# Side-chain swaps in a minibinder against a Helicobacter PKD domain-containing protein

The surface covered by this 87-residue minibinder was mostly a stretch of β-strands on a PKD domain-containing protein from Helicobacter, with aromatic and branched side chains in the middle and polar loops around the edge. All structures and binding effects here were computed, and would need checking at the bench.

Target sequence: MPDYNTDFDTTIIEIYVTKSIIAINEVISFHIVTSIELVEAEWDFGDGQTSTQKDNILKSYSKSGSYNVMLKALVSVQNEEYENDKTQEKFLIKEYFRNLEVLVC

Starting binder: SSEEEEEALEAKYWASFYRLSKRVKEAPSPEEEEELAEELIEVLEAFIEFLKRQGEEQPAEIFEEVLRLFRRKLKRVERKLEEEREQ

The predicted pose of the binder on its target:
């Protein structure tokens, strides 16, 4: 059985919004909760707006509707094969996708 | 009002979490990493308790997982520091 105790196998990347049912023009915050440093964050708020901010984001919506908010997060993880083959890259880039819904009344 | 006080406290927890988690990840030494991780763990414990009092169970559960990871990280750093002192 493979060893169970490696830090690179335990990755927490989650998104959270302070309030998901809101009024038009109500300001809310989007957050990334992570156990690992992000190389890149790419937000799509579902209304044509985007952001690359890695910390909390203040946002409001000017039109009612249901919006699918998506995060693409890139992280750098250590390549397991590097210890066995030093000709390989030491670090690999992994992509994670997360989404949530905001309902604007 | 108490509602405004709760919002301010939540904002302080988020700010502390962002600041400390970044500093732990960027710590230049195991000694600094240990100190920052201990501080972050205290903030996480308090923030989780706050979220539970507010009925915010989902974010509390997420932060509990984060707390467990940083507790393991702290134990590894502590063992590394103890080994260095014995060398």
């Amino acid at each position: 059985m493979p060893d169970y105790n490696t830090d690179f196998d335990t990755t927490i990347i989650e998104i959270y919004v302070t309030k998901s049912i809101i009024a038009i023009n109500e300001v809310i915050s989007f957050h990334i909760v992570t156990s690992i440093e992000l190389v890149e964050a790419e937000w799509d708020f579902g209304d044509g707006q985007t952001s690359t901010q890695k910390d909390n984001i203040l946002k409001s919506y000017s039109k009612s509707g249901s919006y699918n908010v998506m995060l693409k997060a890139l992280v750098s993880v250590q390549n397991e094969e590097y210890e066995n083959d030093k000709t390989q890259e030491k670090f690999l880039i992994k992509e994670y996708f997360r989404n949530l819904e905001v309902l604007v009344c | 009002s108490s509602e405004e006080e709760e919002e301010a406290l939540e904002a302080k927890y988020w700010a502390s979490f962002y600041r400390l988690s970044k500093r732990v990840k960027e710590a230049p030494s195991p000694e600094e990493e240990e100190e920052l991780a201990e501080e972050l763990i205290e903030v996480l414990e308090a923030f989780i308790e706050f979220l539970k009092r507010q009925g915010e169970e989902q974010p509390a559960e997420i932060f509990e997982e984060v707390l467990r990871l940083f507790r393991r990280k702290l134990k590894r750093v502590e063992r590394k520091l103890e080994e260095e002192r014995e060398q």

At the start, binder helix 1 laid W14, F17 and Y18 across target Y16, H31 and V33. From helix 3, P59, I62, F63, V66 and L69 covered target T10, I12, E14, Y16 and V33. Each mutant was made from, and compared with, the best design so far, called the template. Swaps always refer to the binder.

## E10Y and E56I

E10Y with E56I was predicted to destabilize the complex. Both glutamates had grazed target Y16, and E10 also target T18. The mutant could not be placed reliably on the target, so its contacts offered no explanation. Greasier side chains may have suited this partly polar edge poorly. Neither swap was kept.

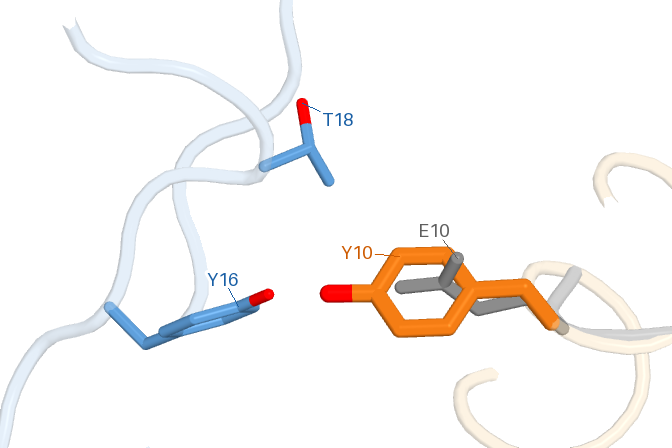
E10Y, overlaid on the earlier pose near target Y16 and T18, with the old side chain gray, the new one orange and target residues blue. The close-ups each come from a single predicted structure, whose polar contacts are dashed; the discussion ignores those that don't recur across predictions.

## E10N and L69H

The E10N and L69H mutant was predicted to be neutral. The shorter N10 lost its slight contact with the target. In helix 3, H69 gave up leucine's packing against target T10 and I12 and instead met target S35, hydrogen bonding to its backbone. Binder K25 also gained a hydrogen bond to target T34. Polar gains perhaps offset the lost packing, and the template stayed.

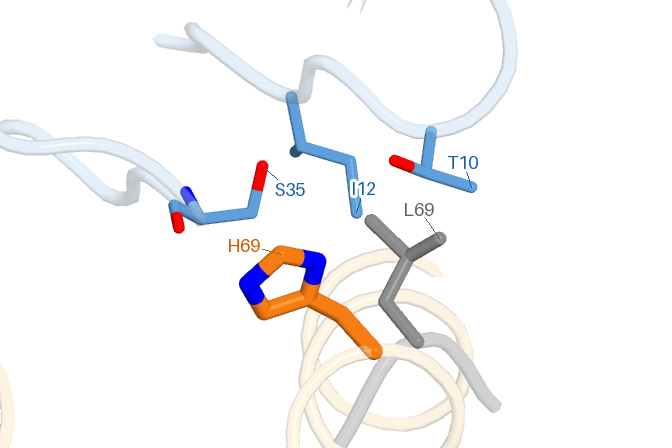
L69H with target T10, I12 and S35.

## Q58H and I62V

Combining Q58H and I62V gave a predicted gain. Position 58 had no consistent target contact before or after, and V62 lay against target E14 and V33 just as isoleucine had. Valine keeps the branched, nonpolar shape with one carbon fewer and may have fitted more easily, but the contacts did not show which swap helped. Both entered the template.

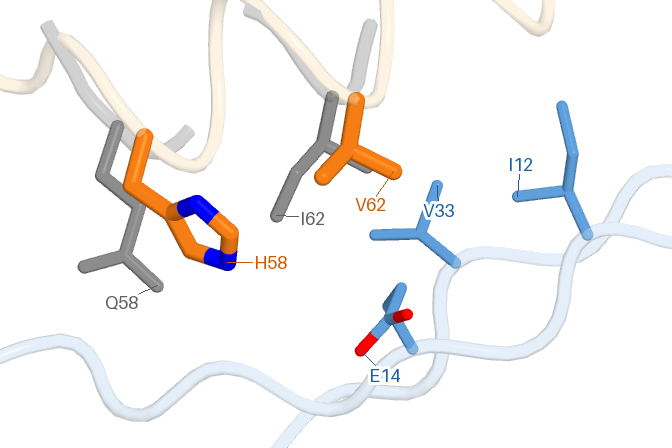
I62V and Q58H with target I12, E14 and V33.

## P59T and R72Y

With P59T and R72Y, the design was expected to be a weaker binder. T59 retained proline's contact with target Y16. R72 had only brushed target T10, whereas Y72 settled against target F8, and binder L69 lost touch with target T10. The new aromatic pairing evidently did not cover the cost of the two swaps, which were dropped.

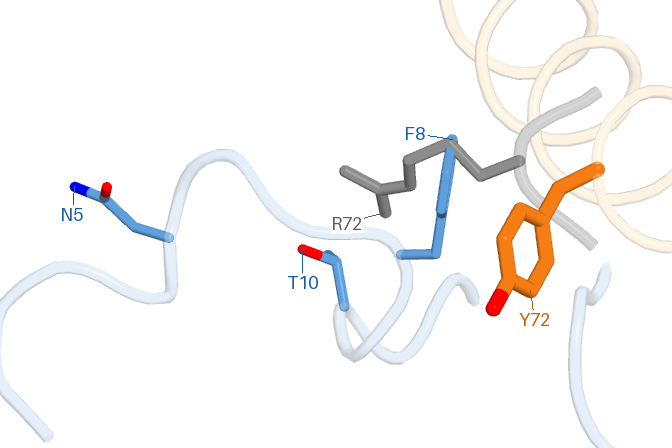
R72Y with target N5, F8 and T10.

## F17Y and E65Q

F17Y plus E65Q was predicted to stabilize the complex greatly. In helix 1, Y17 preserved the ring contact with target V33 and added a hydrogen bond to the backbone of target T34, which phenylalanine cannot make without a hydroxyl. Q65 skimmed target I12 as before, though removing a negative charge may have helped against this acidic target. Credit could not be divided, and both were carried forward.

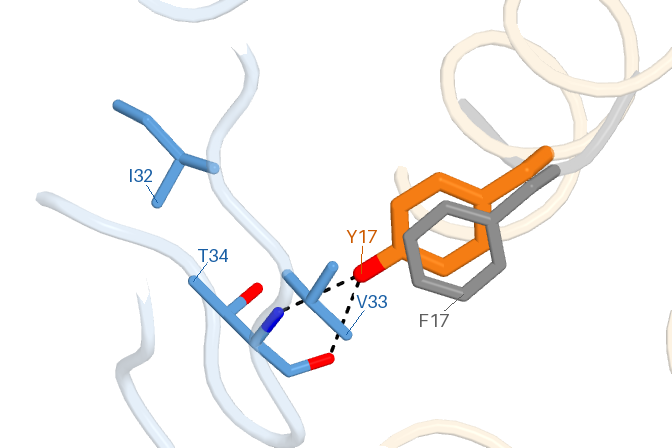
F17Y with target I32, V33 and T34.

## F63M and L69P

A large predicted loss followed F63M and L69P. M63 still touched target V33, but P69 left target T10 and I12 for S35. Binder V66 picked up target V33, while binder Y18 lost its hydrogen bond to the backbone of target I32. Proline lacks the amide hydrogen a helix needs, so distortion of helix 3 was a plausible cause, though losing the ring at 63 may also have mattered. The template was retained.

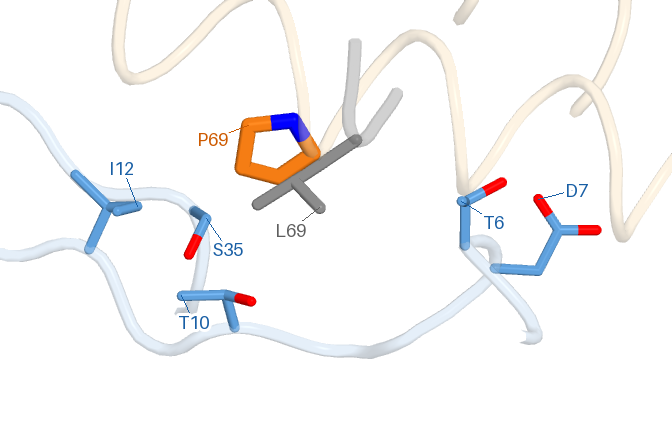
L69P with target T6, D7, T10, I12 and S35.

## E26L and R68H

E26L and R68H together left predicted binding essentially unchanged. Neither the helix 1 nor the helix 3 position engaged the target consistently, before or after. That probably explained why such different chemistry was tolerated. The swaps were not adopted.

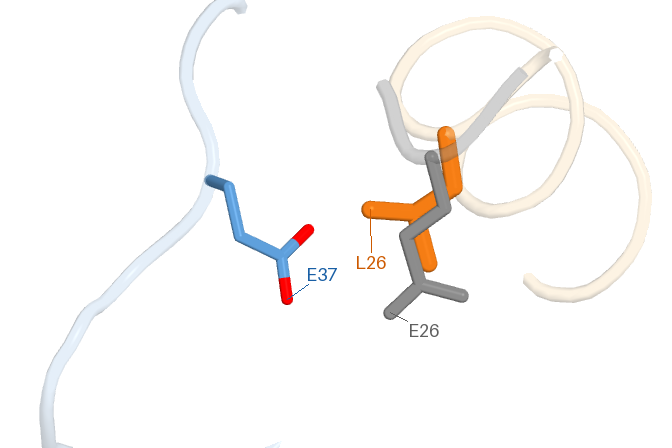
E26L with target E37.

## E26Q and V62E

The mutant carrying E26Q and V62E was predicted to bind more weakly. Binder Q26 came just within reach of target E37. Valine at 62 had covered target E14 and V33, whereas glutamate lost V33 and put its negative charge beside E14. Repulsion and lost nonpolar contact were the likely causes, and the mutant was discarded.

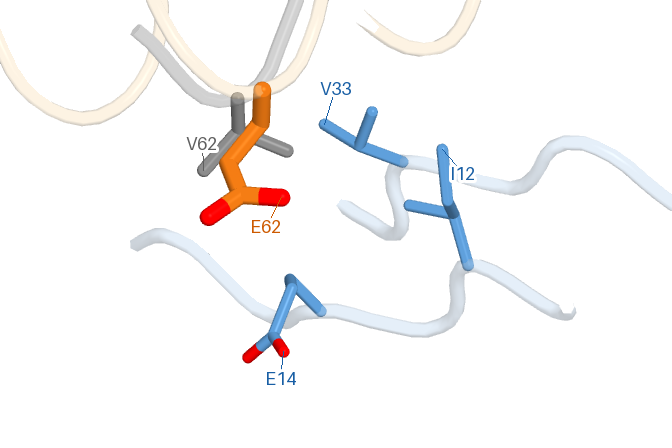
V62E with target I12, E14 and V33.

## Y17K and E26Q

Y17K paired with E26Q was predicted to be strongly deleterious. Y17 had rested on target V33 and bonded to the backbone of target T34; the mutant had no dependable binding arrangement to inspect. Since position 26 had been peripheral, suspicion fell on replacing the ring with a flexible, charged lysine. Tyrosine stayed in the template.

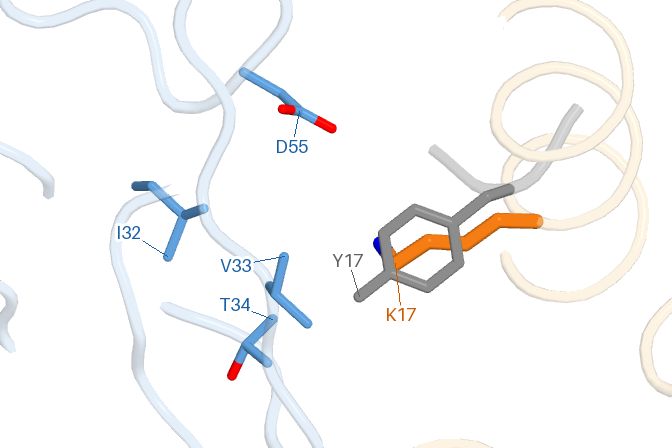
Y17K with target I32, V33, T34 and D55.

## S1L and E61R

Neither a gain nor a loss was predicted for S1L with E61R. The N-terminal residue and position 61 in helix 3 remained clear of the interface, so even a charge reversal had little to act on. Binder K25 gained a contact with target Y4, without evident benefit. The template stood.

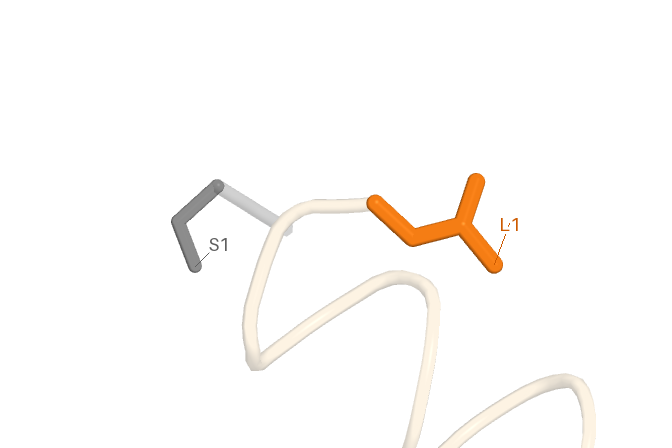
S1L, with the old binder overlaid on the new pose and no target residue near enough to draw.

## W14L and R72Y

W14L alongside R72Y was expected to make a much weaker binder. Tryptophan had spanned target Y16, H31 and V33, but leucine reached only Y16 and H31. Position 72 traded a glancing contact with target D7 for packing against target Y4 and F8. The binder moved, and Y17 lost its bond to target T34. The smaller residue at 14 probably anchored helix 1 less well, although R72Y had also appeared in an earlier predicted loss. Both were rejected.

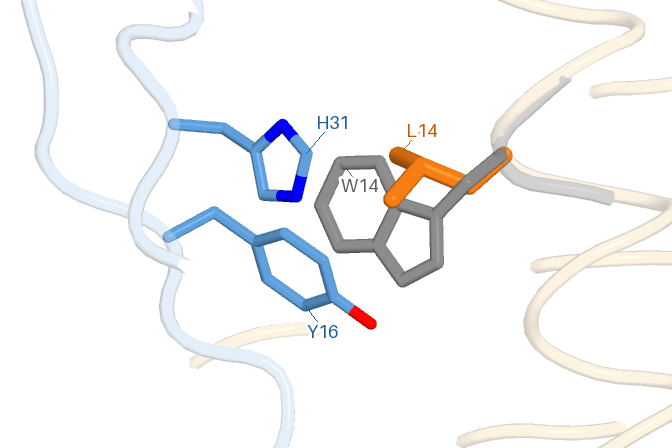
W14L with target Y16 and H31, the old binder overlaid on the new pose.

## W14A and P59W

For W14A and P59W, the prediction was a sharply destabilized complex. Of tryptophan's partners, A14 kept only target Y16, while W59 extended proline's reach from target Y16 to E14. The binder repositioned, and Y18 lost its hydrogen bonds to target H31 and the I32 backbone. A large ring on helix 3 apparently could not replace the one on helix 1, and may itself have crowded the interface. Neither swap was retained.

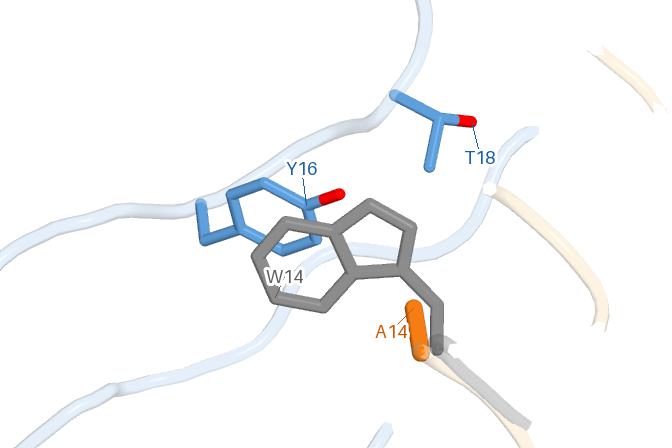
W14A with target Y16 and T18, the old binder overlaid on the new pose.

## F63E and R76K

Introducing F63E and R76K produced a large predicted loss. In helix 3, F63 had rested against target V33, and R76 had scarcely reached target D7. No trustworthy complex emerged for the mutant. Arginine to lysine preserves charge, so a carboxylate at a hydrophobic position seemed the likelier problem. The template was unchanged.

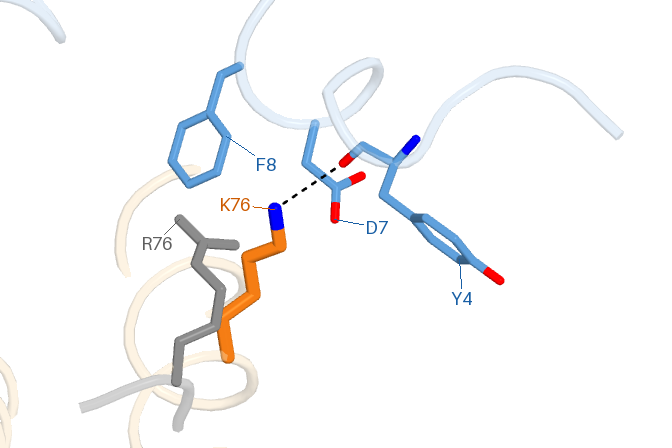
R76K with target Y4, D7 and F8.

## Y18K

Y18K alone was predicted to be beneficial. Tyrosine had lain against target H31, D55 and N56 and hydrogen bonded to H31 and the I32 backbone. Lysine instead formed a salt bridge with target D55, and the binder settled into a new position. Binder Y17 let go of target V33 and T34, while binder E10 hydrogen bonded to target Y16 and F47 of helix 2 leaned against that ring. Binder E7 ended up near target E26, another acid. The gain may have come from the new seating as a whole, and this mutant became the template.

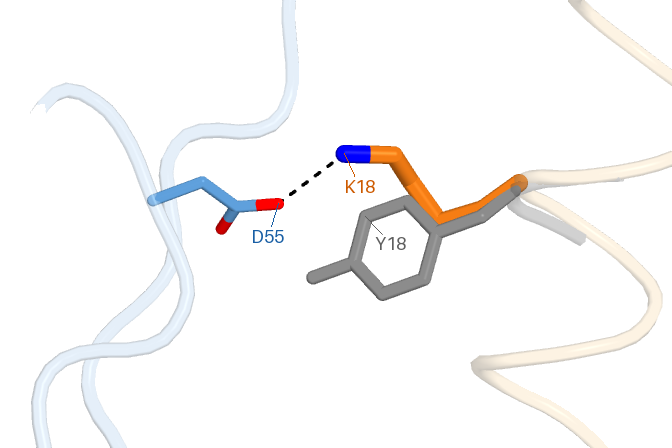
Y18K with target D55, the old binder overlaid on the new pose.

## P59N

On its own, P59N had a neutral predicted effect. Asparagine kept the contact with target Y16 and added a hydrogen bond to the backbone of target V17. Binder Q65 gained a hydrogen bond to target E14, but binder F47 slipped off target Y16. These changes perhaps cancelled, and proline stayed in the template.

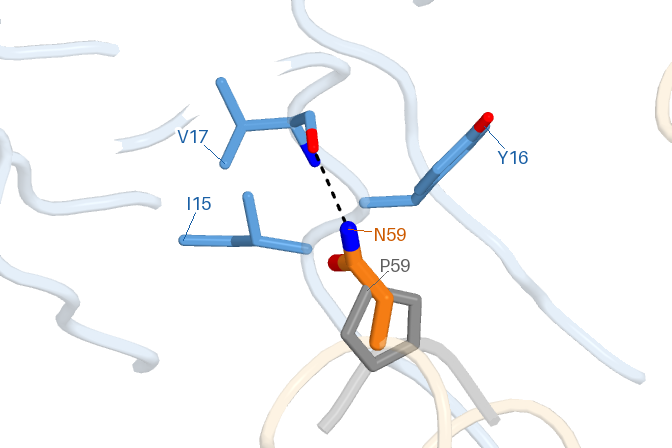
P59N with target I15, Y16 and V17.

## E10Q and P59N

Made together, E10Q and P59N were predicted to bind more tightly. Q10 kept the hydrogen bond to target Y16 and added one to the backbone of target T18; an amide can donate hydrogen bonds, unlike a carboxylate. N59 again bonded to the target V17 backbone and Q65 to target E14, while binder E56 now engaged the side chain and backbone of target S20. Because P59N alone had been neutral, E10Q made the difference, at least with N59 present. Both joined the template.

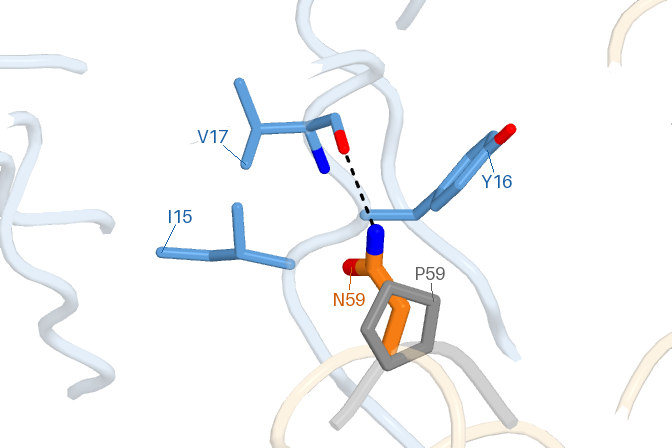
P59N, here accompanied by E10Q, with target I15, Y16 and V17.

## K18M and E56Q

K18M with E56Q was expected to bind about as well as the template. M18 lost the salt bridge and merely grazed target D55. The loop residue Q56 gave up its hydrogen bonds to target S20 and only brushed target T18. Binder E7 formed a salt bridge with target K19, possibly compensating. The result suggested that Y18K had offered more than its charge pair. The swaps were left out.

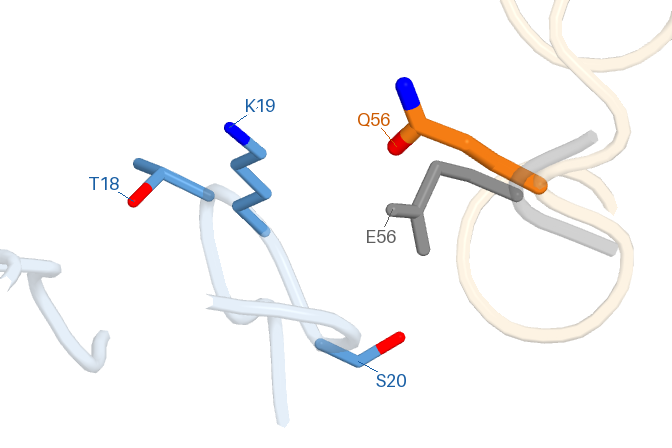
E56Q with target T18, K19 and S20.

## R72K

R72K made no appreciable difference to predicted stability. Arginine had hydrogen bonded to target T10, which lysine only just reached. The positive charge was preserved, and a hydrogen bond at the rim, where water competes, may have been worth little. Arginine remained.

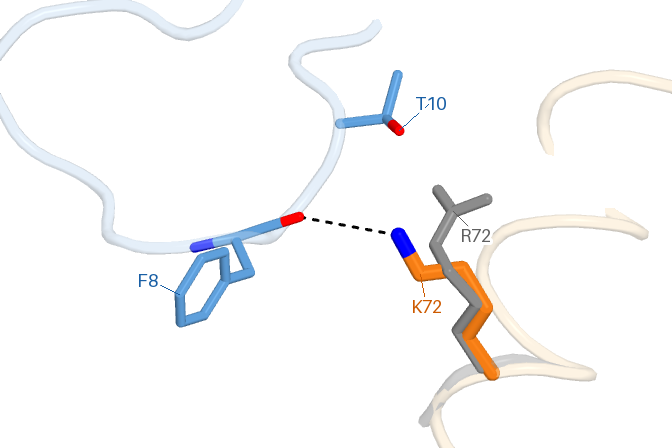
R72K with target F8 and T10.

## E7N and K73R

The pair E7N and K73R was predicted to be neutral. N7 removed the negative charge near target E26, but R73 did not maintain lysine's salt bridge with target D9, and binder K18 lost its bridge to target D55. Less repulsion may have balanced less attraction, so the template was kept.

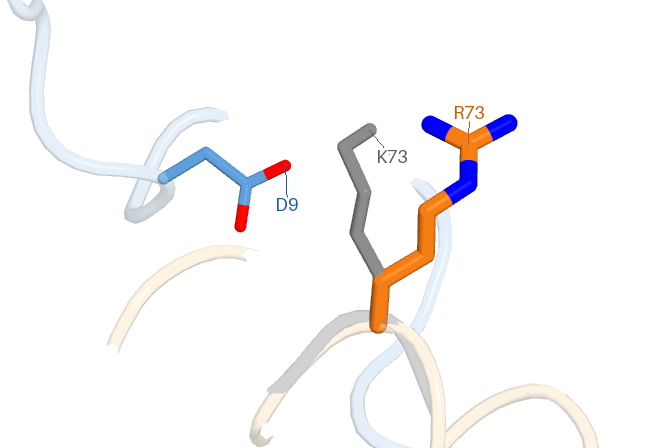
K73R with target D9.

## What this target wants from a binder

The best design overall was the template reached with E10Q and P59N, which also carried F17Y, Y18K, Q58H, I62V and E65Q. It had a confidently modelled interface and was predicted to bind far more tightly than the start.

Final binder: SSEEEEEALQAKYWASYKRLSKRVKEAPSPEEEEELAEELIEVLEAFIEFLKRQGEEHNAEVFEQVLRLFRRKLKRVERKLEEEREQ

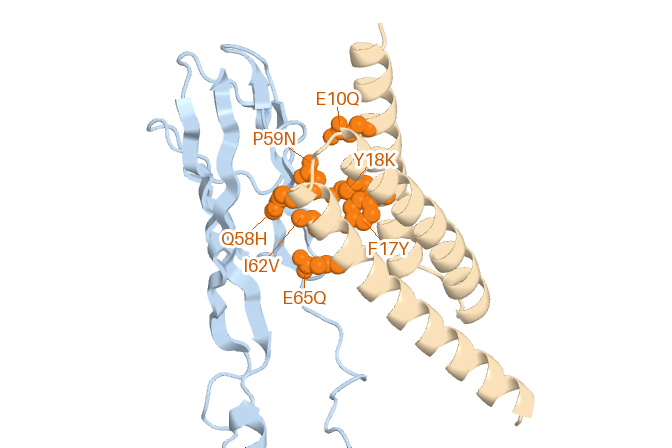
The final complex, with the target pale blue, the binder pale orange and side chains that differ from the start as orange spheres.

The predictions favored a nonpolar center over target Y16, H31 and V33. It was carried by a large aromatic at binder position 14, phenylalanine at 63 and a small branched residue at 62, with F47 adding cover on target Y16. Tyrosine at 17 suited the earlier seating, although its contacts later disappeared.

Around that center, the models favored neutral hydrogen-bonding groups. Binder Q10, H58 and N59 reached the backbone of target T18, I15 and V17, respectively, and Q65 paired with target E14. At the rim, binder K18 met target D55, and K73 and R76 met target D9. Lysine was preferred to tyrosine at 18, but individual rim salt bridges appeared dispensable.

The predictions argued against shrinking binder W14, putting acids at 62 or 63, placing proline at 69 or tyrosine at 72, and using lysine at 17 in the earlier seating. Each of those warnings came from paired swaps, so the blame remained an inference.